# Reading antibody mutations against Enterocin A immunity protein

The target is the Enterocin A immunity protein of Enterococcus: MGNAAEEKVLLLLQGIEENLAKEATATKVYSILKSAIIELSAPKIHGLQFKALLHDLLQKINIEIGLNGLKLDDDSQNKWNELEALYFEGLGSWAKSTTLARVLGSQQ

The starting antibody Fv, with heavy (H:) and light (L:) chains each numbered sequentially and target residues left unprefixed: VH: EVQLVESGGGLVQPGGSLRLSCAASGFSLNDNGLHWVRQAPGKGLEWVASIIPAFGLKYYADSVKGRFTISADTSKNTAYLQMNSLRAEDTAVYYCARLVVYDPDSDDYKSYWGQGTLVTVSS VL: DIQMTQSPSSLSASVGDRVTITCRASQSILSDLAWYQQKPGKAPKLLIYSASRLASGVPSRFSGSRSGTDFTLTISSLQPEDFATYYCQQYFELPYTFGQGTKVEIK

The two are predicted to dock like this:
């Protein structure tokens, strides 16, 4: 993943964060995103380290969607889908966003 | 109306195997995951495993990892817990549950539990 | 893993008493804490979610509060149907964990 792709991921996350900041019931997910944005924005976080932190975030949010009933608004969902596509394309996986979630969730 | 019905409990010897089922209705299991939670006789609640079928996500408590397998058949809207290498400490009532979830029909958060199924591991 | 330390393990009380049960998380869970009531032979029933939000159909004598990592369930005036075991549960992150339970018994 190049610097341009990493910058796009951060912009997408910030857009989702702003949408969630407007919702009274999104405190947990907002906190998860805020912490992830801080970590991903650190000056030395690039490449594989960036991918690893993004992977952890994807897993946390997909748990909130799948087990706790999180529903993103349409704009946030579109941004999330684009972010997952960048993760797959820019970080060396063959798979689509749906396949990424399934691969990431397969714990032995 | 959301309902969860467990089945498959019984008496089994240590080292044996047993498969529990959780028949779900009132929601799509593919789009919404669930948990297995157990309670040993006279003891508290312990989370065991979770599945999110649409994402292929499965999670296990350390106490059962490598011995238990959670799965789902979304065409039957049913989840399963395959329990292998059973031990006396696995003796419990096993519940399938949706713990704290947003319910858009009532615009409220709810939990849903089955009635439980008893697994007894004894010589 | 997040440990939930619940106290007391049991208490004896009379109808009309104010009952307070506490639960402490070993690290921050924000307000992602639920309280359940369980009667013998039954599945748990949700009382409180988000630390302080009353679940639908739960009597207003039940309330929850948060101070940092300390959480409290209060029953303002105990009723005969409130004799049960109560559990806290964090749902901030997997593995989800429960307190060990508090049995509320007739004095």
């Amino acid at each position: 993943m190049g610097n341009a792709a990493e910058e796009k991921v951060l912009l997408l996350l910030q857009g989702i964060e702003e949408n969630l900041a407007k919702e009274a019931t999104a405190t947990k997910v907002y906190s998860i995103l805020k912490s992830a944005i801080i970590e991903l924005s650190a000056p030395k976080i690039h490449g594989l380290q960036f991918k690893a932190l993004l992977h952890d975030l994807l897993q946390k949010i997909n748990i909130e969607i799948g087990l706790n009933g999180l529903k993103l608004d349409d704009d946030s969902q579109n941004k999330w889908n684009e972010l997952e596509a960048l993760y797959f394309e820019g970080l060396g996986s063959w798979a689509k966003s749906t396949t990424l979630a399934r691969v990431l969730g397969s714990q032995q | 109306e959301v309902q969860l019905v467990e089945s498959g409990g019984g008496l089994v010897q240590p080292g044996g195997s047993l498969r529990l089922s959780c028949a779900a209705s009132g929601f799509s299991l593919n789009d919404n995951g669930l948990h297995w939670v157990r309670q040993a006789p006279g003891k508290g609640l312990e989370w065991v495993a979770s599945i999110i079928p649409a994402f292929g996500l499965k999670y296990y408590a350390d106490s059962v990892k490598g011995r238990f397998t959670i799965s789902a058949d979304t065409s039957k809207n049913t989840a399963y817990l395959q329990m292998n290498s059973l031990r006396a400490e696995d003796t419990a009532v096993y519940y399938c549950a949706r713990l704290v979830v947003y319910d858009p029909d009532s615009d409220d958060y709810k939990s849903y539990w089955g009635q439980g199924t008893l697994v007894t591991v004894s010589s | 893993d997040i440990q939930m330390t619940q106290s007391p393990s049991s208490l004896s009380a009379s109808v009309g008493d104010r009952v307070t049960i506490t639960c402490r998380a070993s690290q921050s869970i924000l307000s992602d804490l639920a309280w359940y009531q369980q009667k013998p032979g039954k599945a748990p029933k949700l009382l409180i979610y988000s630390a302080s939000r009353l679940a639908s159909g739960v009597p207003s004598r039940f309330s929850g509060s948060r101070s940092g990592t300390d959480f409290t369930l209060t029953i303002s005036s105990l009723q005969p149907e409130d004799f049960a075991t109560y559990y806290c549960q964090q749902y901030f992150e997997l593995p989800y964990t429960f307190g060990q339970g508090t049995k509320v018994e007739i004095k």

All structures and changes in binding described here are computed, and none has been checked by measurement.

## 1. H:Y102H

H:Y102, in CDR-H3, only grazes the target's N68 and G69. Histidine here is predicted to strengthen binding, and this mutant becomes the working design. H:H102 forms a backbone-to-backbone hydrogen bond with N68, while H:L57 loses contact with G105. Since the new bond uses main-chain atoms, the smaller ring probably helps indirectly, by letting the loop settle.

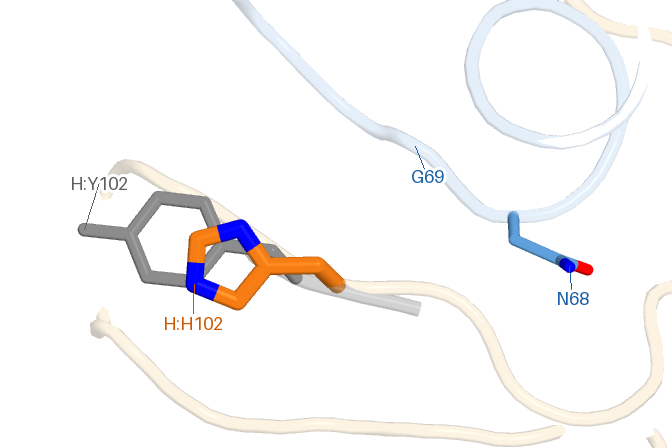
H:Y102H near N68 and G69, with the old side chain gray, the new one orange and target residues blue. Each close-up shows one of several predicted models, with close polar atoms joined by dashes; only those that persist from model to model count as bonds in the text.

## 2. L:L30F + L:L94Q

L:L30 in CDR-L1 brushes K28 and S31, and L:L94 in CDR-L3 packs against I63. Predicted affinity is lower, so the pair is dropped. L:F30 packs against K28, but L:Q94 leaves I63 and only skims L67. The antibody shifts, making new contacts with Q59, G69 and K71 but losing the H:H102 bond to N68. Polar glutamine may suit I63 poorly, though either mutation could be responsible.

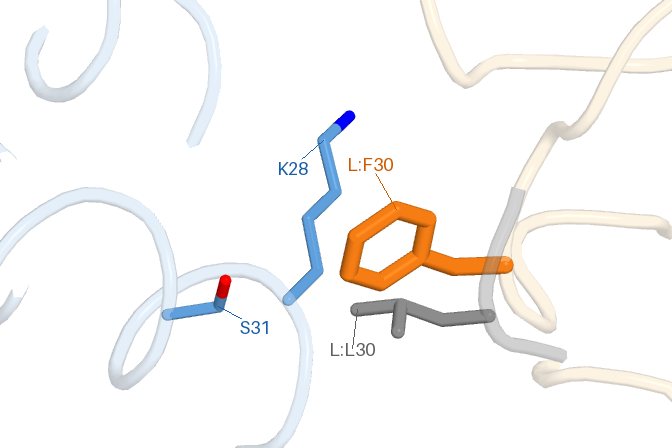
L:L30F with K28 and S31.

## 3. H:L57F + L:D32K + L:F92Y

H:L57 in CDR-H2 lightly contacts N62. L:D32 in CDR-L1 forms a salt bridge with K28, and L:F92 in CDR-L3 packs against that lysine and hydrogen-bonds to it through the backbone. The combination is computed to be strongly unfavorable and is discarded. No reliable binding arrangement emerges. Charge reversal is the likeliest culprit, since L:K32 would face another positive charge, but it is not tested alone.

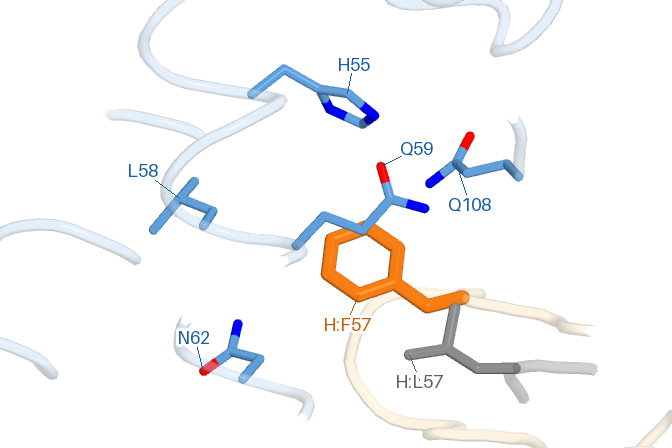
H:L57F with H55, L58, Q59, N62 and Q108.

## 4. H:L57Y + H:L99P

H:L57 has only its slight contact with N62, and H:L99 in CDR-H3 has no stable target contact. The predicted effect is positive, and both mutations enter the working design. H:Y57 lies against Q59, N62 and I63 and hydrogen-bonds to N62. H:H102 now packs against G69 and L:L30 against K28, while H:S50 eases off L67. Tyrosine's broad ring and hydroxyl plausibly suit this partly polar helix face. H:P99 makes no steady contact but could contribute by stiffening its loop.

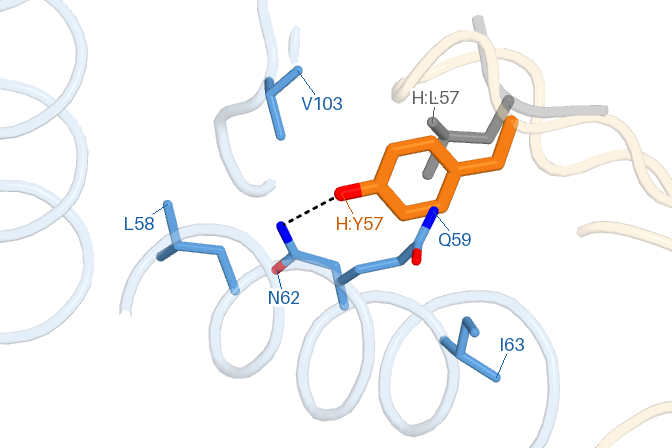
H:L57Y with L58, Q59, N62, I63 and V103.

## 5. L:S31Y

L:S31 in CDR-L1 makes no lasting contact with the target. With tyrosine, predicted affinity is essentially unchanged, and the serine stays. L:Y31 finds no partner either, which probably explains why the added bulk matters so little. A hydrogen bond from H:Y59 to Q59 disappears without evident cost.

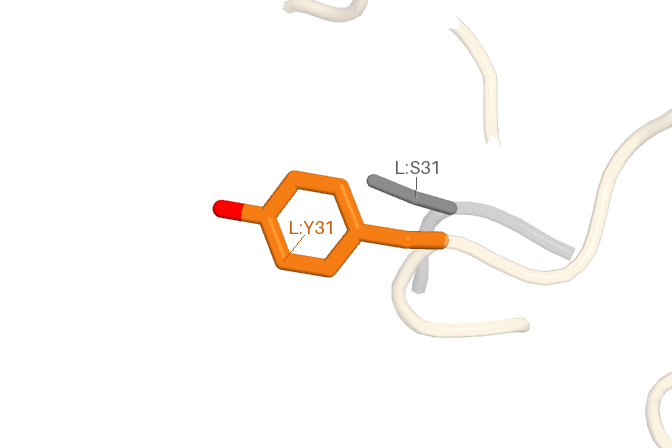
L:S31Y, with no target residue near enough to draw.

## 6. H:D31I + L:L30R + L:F92P

H:D31 in CDR-H1 grazes G66, while L:L30 and L:F92 both pack against K28, the latter adding its backbone hydrogen bond. This mutant is predicted to weaken binding severely and is set aside. It cannot be placed confidently on the target. Arginine might repel K28, and proline removes an aromatic surface while constraining the backbone, but these effects cannot be separated from that of H:D31I.

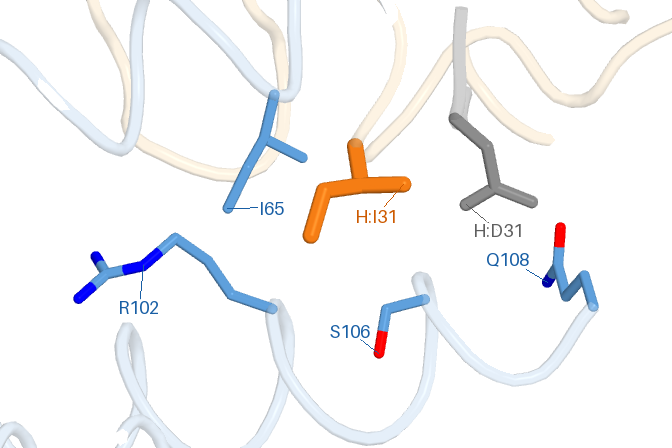
H:D31I with I65, R102, S106 and Q108.

## 7. H:A54R + H:G56N + L:F92Y

In CDR-H2, H:A54 skims A101 and R102, and H:G56 skims A101. L:F92 sits against K28. The trio is computed to be favorable and is carried forward. H:R54 now lies loosely near N81 and E84, and H:N56 near Q107, while L:Y92 preserves both the packing and the backbone bond at K28. Arginine may feel some attraction to E84, but the contacts do not clearly explain the gain. L:F92Y is evidently tolerable, which adds to the suspicion of L:D32K in mutant 3.

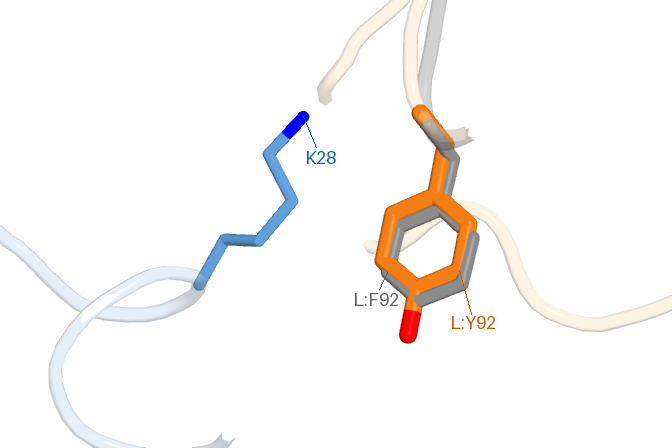
L:F92Y beside K28.

## 8. H:L34I + H:Y57L + H:H102Y

H:L34 in CDR-H1 is marginally in contact with L67. In the working design, H:Y57 rests on Q59, N62 and Q107, and H:H102 bonds to N68 and packs against G69. Predicted affinity is much lower, and the mutant is rejected. H:I34 and H:Y102 keep their predecessors' contacts, so the N68 bond does not require histidine. H:L57, however, only brushes Q59 and N62, and L:L94 comes off I63. Losing the ring at H:57 is the most visible explanation, though not an isolated one.

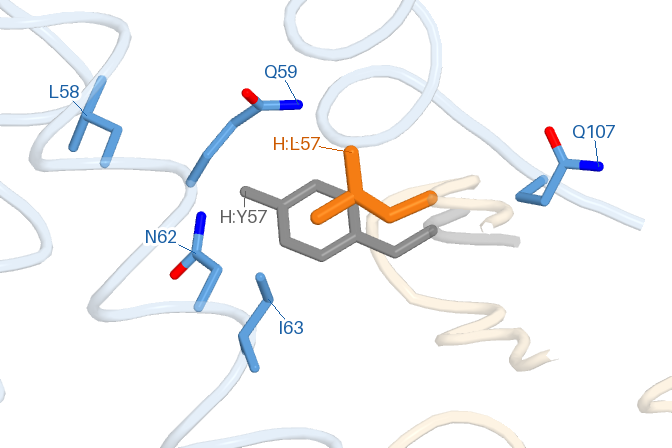
H:Y57L with L58, Q59, N62, I63 and Q107.

## 9. H:V101T

H:V101 in CDR-H3 sits at the edge of L67, N68 and G69. Threonine has a negative predicted effect and is not kept. H:T101 has no stable contact, and the H:H102 bond to N68 goes, along with H:I52 packing on G66 and H:Y57 packing on N62. New contacts with L67 do not compensate. The two side chains are similar in shape, so valine's nonpolar character may help position the loop.

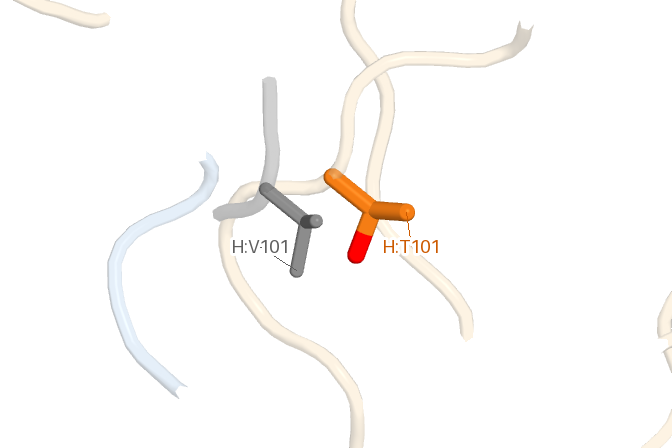
H:V101T, with the previous binder overlaid on the new pose and no target residue close enough to draw.

## 10. L:L94D

L:L94 packs against I63 from CDR-L3. Aspartate is predicted to weaken binding greatly, so leucine remains. L:D94 lies against L67 instead, and H:Y59 loses both Q59 and I63, although H:Y57 picks up I63. A carboxylate beside hydrophobic side chains probably sheds water without gaining a polar partner. This single change supports the reading of L:L94Q in mutant 2.

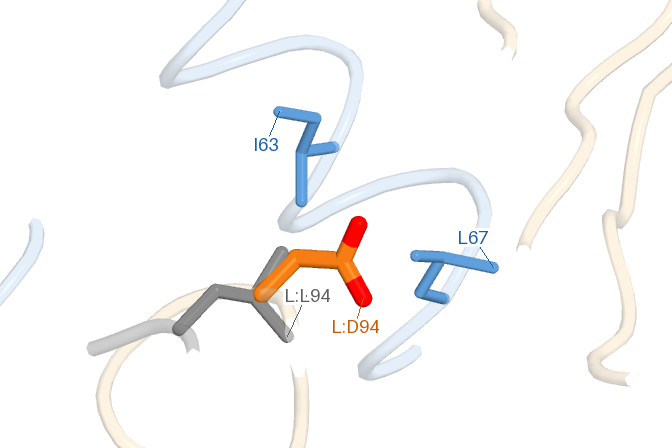
L:L94D with I63 and L67.

## 11. H:Y57L + L:Y92Q + L:L94Y

These residues cover three parts of the site: H:Y57 meets Q59, N62 and Q107, L:Y92 holds K28, and L:L94 meets I63. The predicted effect is strongly negative, and nothing is retained. There is no dependable bound structure to inspect. Removing aromatic rings on both chains while possibly crowding I63 could explain this, but no single mutation can be blamed.

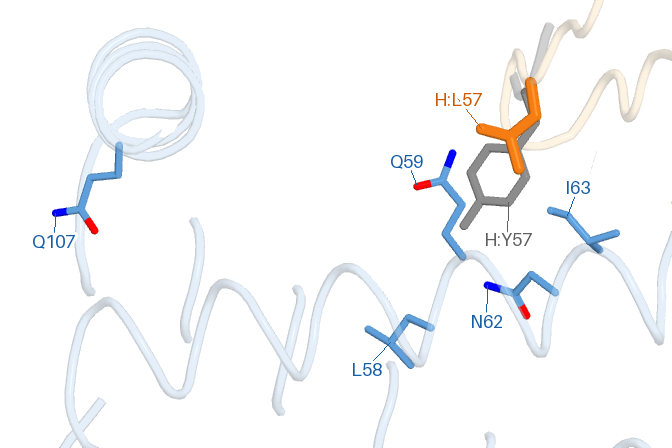
H:Y57L among L58, Q59, N62, I63 and Q107.

## 12. H:V100G

H:V100 in CDR-H3 makes only glancing contact with L67 and N68. Glycine is computed to be unfavorable, and valine stays. H:G100 grazes N68 and G69, and H:Y109 bonds to the N68 backbone, but the H:H102 bond is lost, as is packing by H:Y57 on N62 and L:L94 on I63. Glycine probably loosens the loop, suggesting that a residue with little direct contact can still support its neighbors.

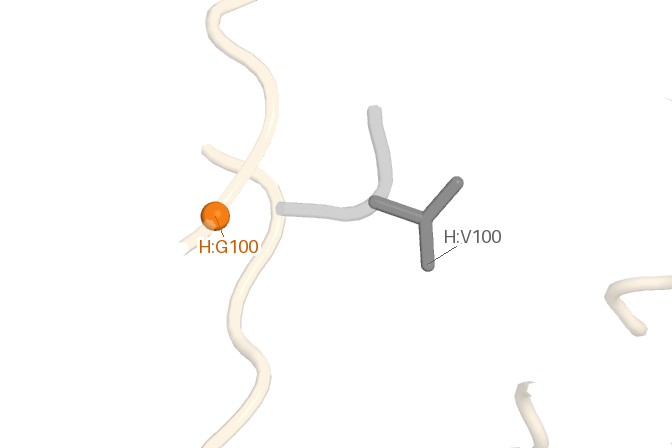
H:V100G, with the previous binder superimposed on the new pose and no target residue within drawing range.

## 13. H:D31Y + H:G33S + H:N56D

In CDR-H1, H:D31 brushes G66 and H:G33 forms a backbone-to-backbone hydrogen bond with it. H:N56 in CDR-H2 just reaches Q107. Predicted affinity is far lower, leaving the working design unchanged. The mutant has no trustworthy placement on the target. Even serine may be too large where the two backbones approach so closely, although the other mutations could also contribute.

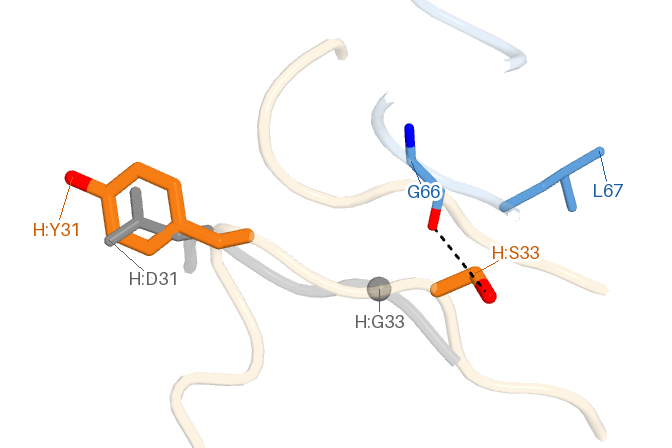
H:G33S and H:D31Y with G66 and L67.

## 14. H:S50N

H:S50 in CDR-H2 lies in light contact with L67. Asparagine is predicted to weaken binding and is not adopted. H:N50 touches L67 just as lightly. Elsewhere, packing appears at I63, L67 and N68, while L:L30 loses its hold on K28. A larger polar group may fit poorly beside leucine, but the contacts give no clear explanation.

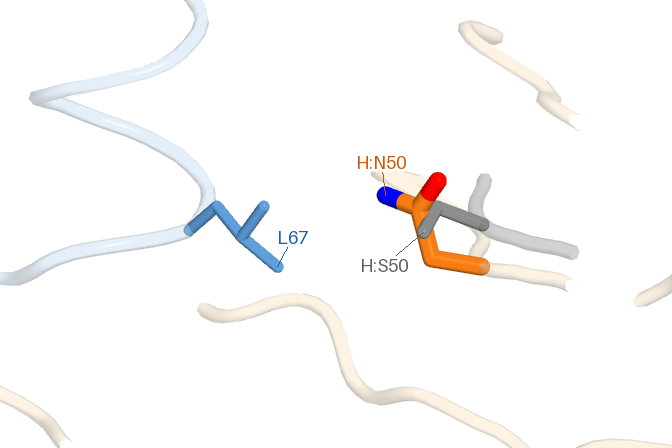
H:S50N beside L67.

## 15. H:N32R + H:S106D

H:N32 in CDR-H1 skims G66, and H:S106 in CDR-H3 has no steady partner. The pair is computed to be unfavorable and is left behind. H:R32 only grazes I65 and G66, and H:D106 makes no lasting contact. Despite additions at L67, G69 and K71, the same contacts with N62, G66 and N68 vanish as in mutant 9. The new charges may disturb the loops without forming any salt bridge to the target.

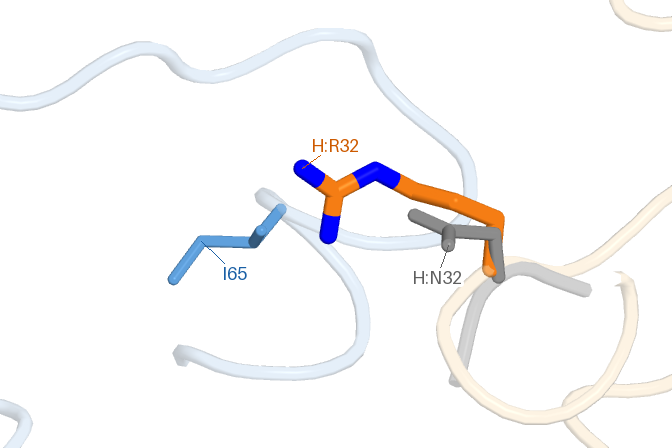
H:N32R near I65, with the previous binder overlaid on the new pose.

## 16. H:I51L + H:Y59L + L:Y92A

In CDR-H2, H:I51 brushes L67, while H:Y59 hydrogen-bonds to Q59 and packs against I63. L:Y92 packs against and bonds to K28. The predicted effect is large and negative, so all three are discarded. H:L51 behaves much as before, but H:L59 loses steady contact and L:A92 only just reaches K28. The antibody shifts, giving up other packing at K28, N62 and G69 while H:D107 bonds to T25. Loss of the tyrosines probably dominates, though their separate contributions are unknown.

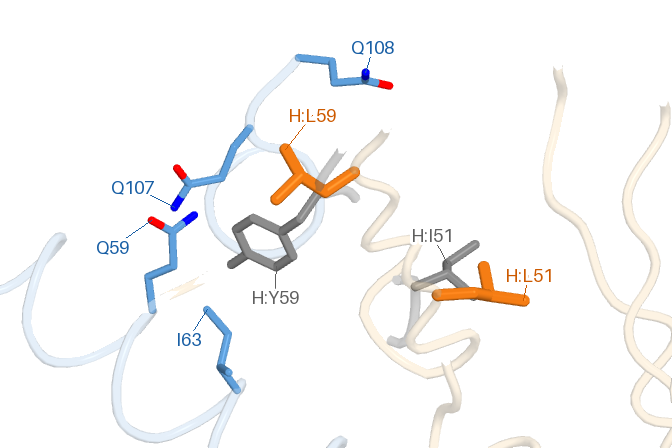
H:Y59L and H:I51L with Q59, I63, Q107 and Q108.

## 17. H:G33M

H:G33 joins CDR-H1 to G66 through a hydrogen bond between backbones. Methionine is computed to be highly unfavorable, and glycine is retained. No credible complex is obtained. With only one mutation, the loss can be assigned to this position. The likely reason is lack of room for a side chain, which would also fit H:G33S in mutant 13.

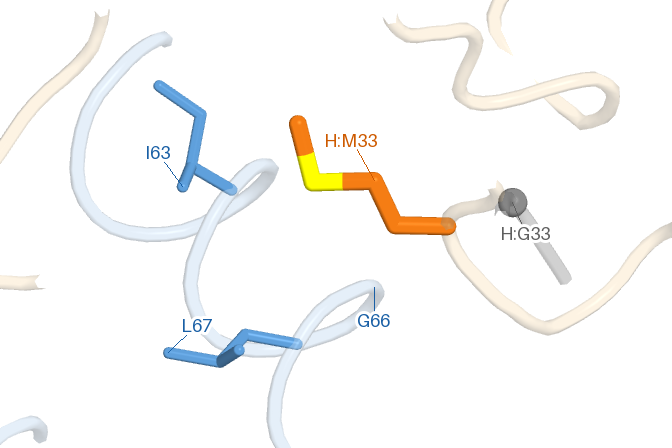
H:G33M with I63, G66 and L67.

## 18. H:Y57L + H:H102Y + L:S31N

H:Y57 rests on Q59, N62 and Q107, H:H102 engages N68 and G69, and L:S31 has no stable contact. Predicted affinity is sharply lower, and the working design stands. H:L57 loses steady contact altogether. H:Y102 keeps the N68 bond and packs against T25 instead of G69, while L:N31 remains unengaged. The two heavy-chain reversions also occur in mutant 8, so they probably account for the loss, though their shares remain uncertain.

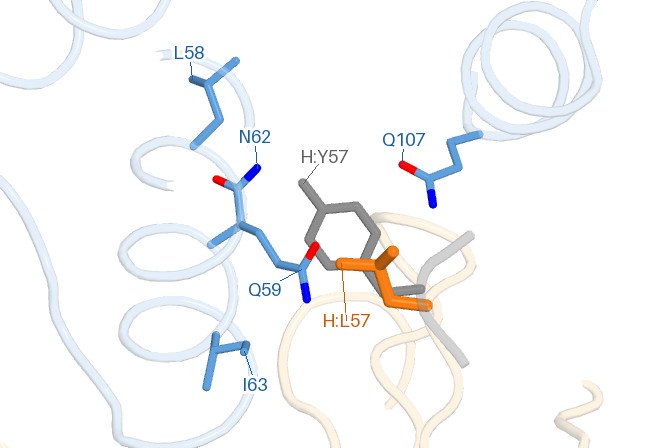
H:Y57L near L58, Q59, N62, I63 and Q107.

## The final design and what this target wants

The best design overall is mutant 7, carrying H:A54R + H:G56N + H:L57Y + H:L99P + H:Y102H + L:F92Y: VH: EVQLVESGGGLVQPGGSLRLSCAASGFSLNDNGLHWVRQAPGKGLEWVASIIPRFNYKYYADSVKGRFTISADTSKNTAYLQMNSLRAEDTAVYYCARPVVHDPDSDDYKSYWGQGTLVTVSS VL: DIQMTQSPSSLSASVGDRVTITCRASQSILSDLAWYQQKPGKAPKLLIYSASRLASGVPSRFSGSRSGTDFTLTISSLQPEDFATYYCQQYYELPYTFGQGTKVEIK

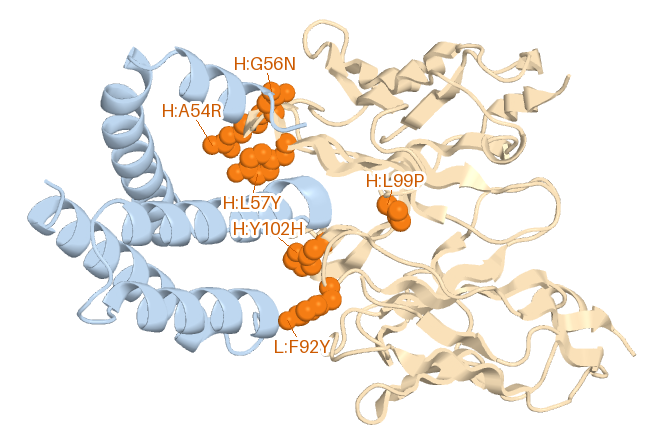
The whole final complex, with the target pale blue, the binder pale orange and side chains that differ from the start shown as orange spheres.

Its predicted affinity is much higher than the starting antibody's, although confidence in the modelled interface is only moderate.

On the helix face around Q59, N62 and I63, the predictions favor tyrosines at H:57 and H:59, with H:F55 alongside. The evidence for both tyrosines comes from combined mutations. I63 and L67 appear to want nonpolar company, supplied by H:I52 and L:L94.

Along G66 to G69, the predictions favor a close backbone fit: glycine at H:33 and histidine at H:102, supported by valines at H:100 and H:101 and a small serine at H:50. H:H35 packs against L67, L:Y96 hydrogen-bonds to N68, and H:P104 meets K71.

At K28, the favored designs keep an acidic L:D32, nonpolar packing from L:L30, an aromatic ring at L:92, and backbone hydrogen bonds from L:91 and L:92.

The predictions argue most clearly against bulk at H:33 and a negative charge at L:94. More tentatively, they discourage positive charges near K28, smaller replacements for the contacting tyrosines, and flexible or polar substitutes for the CDR-H3 valines.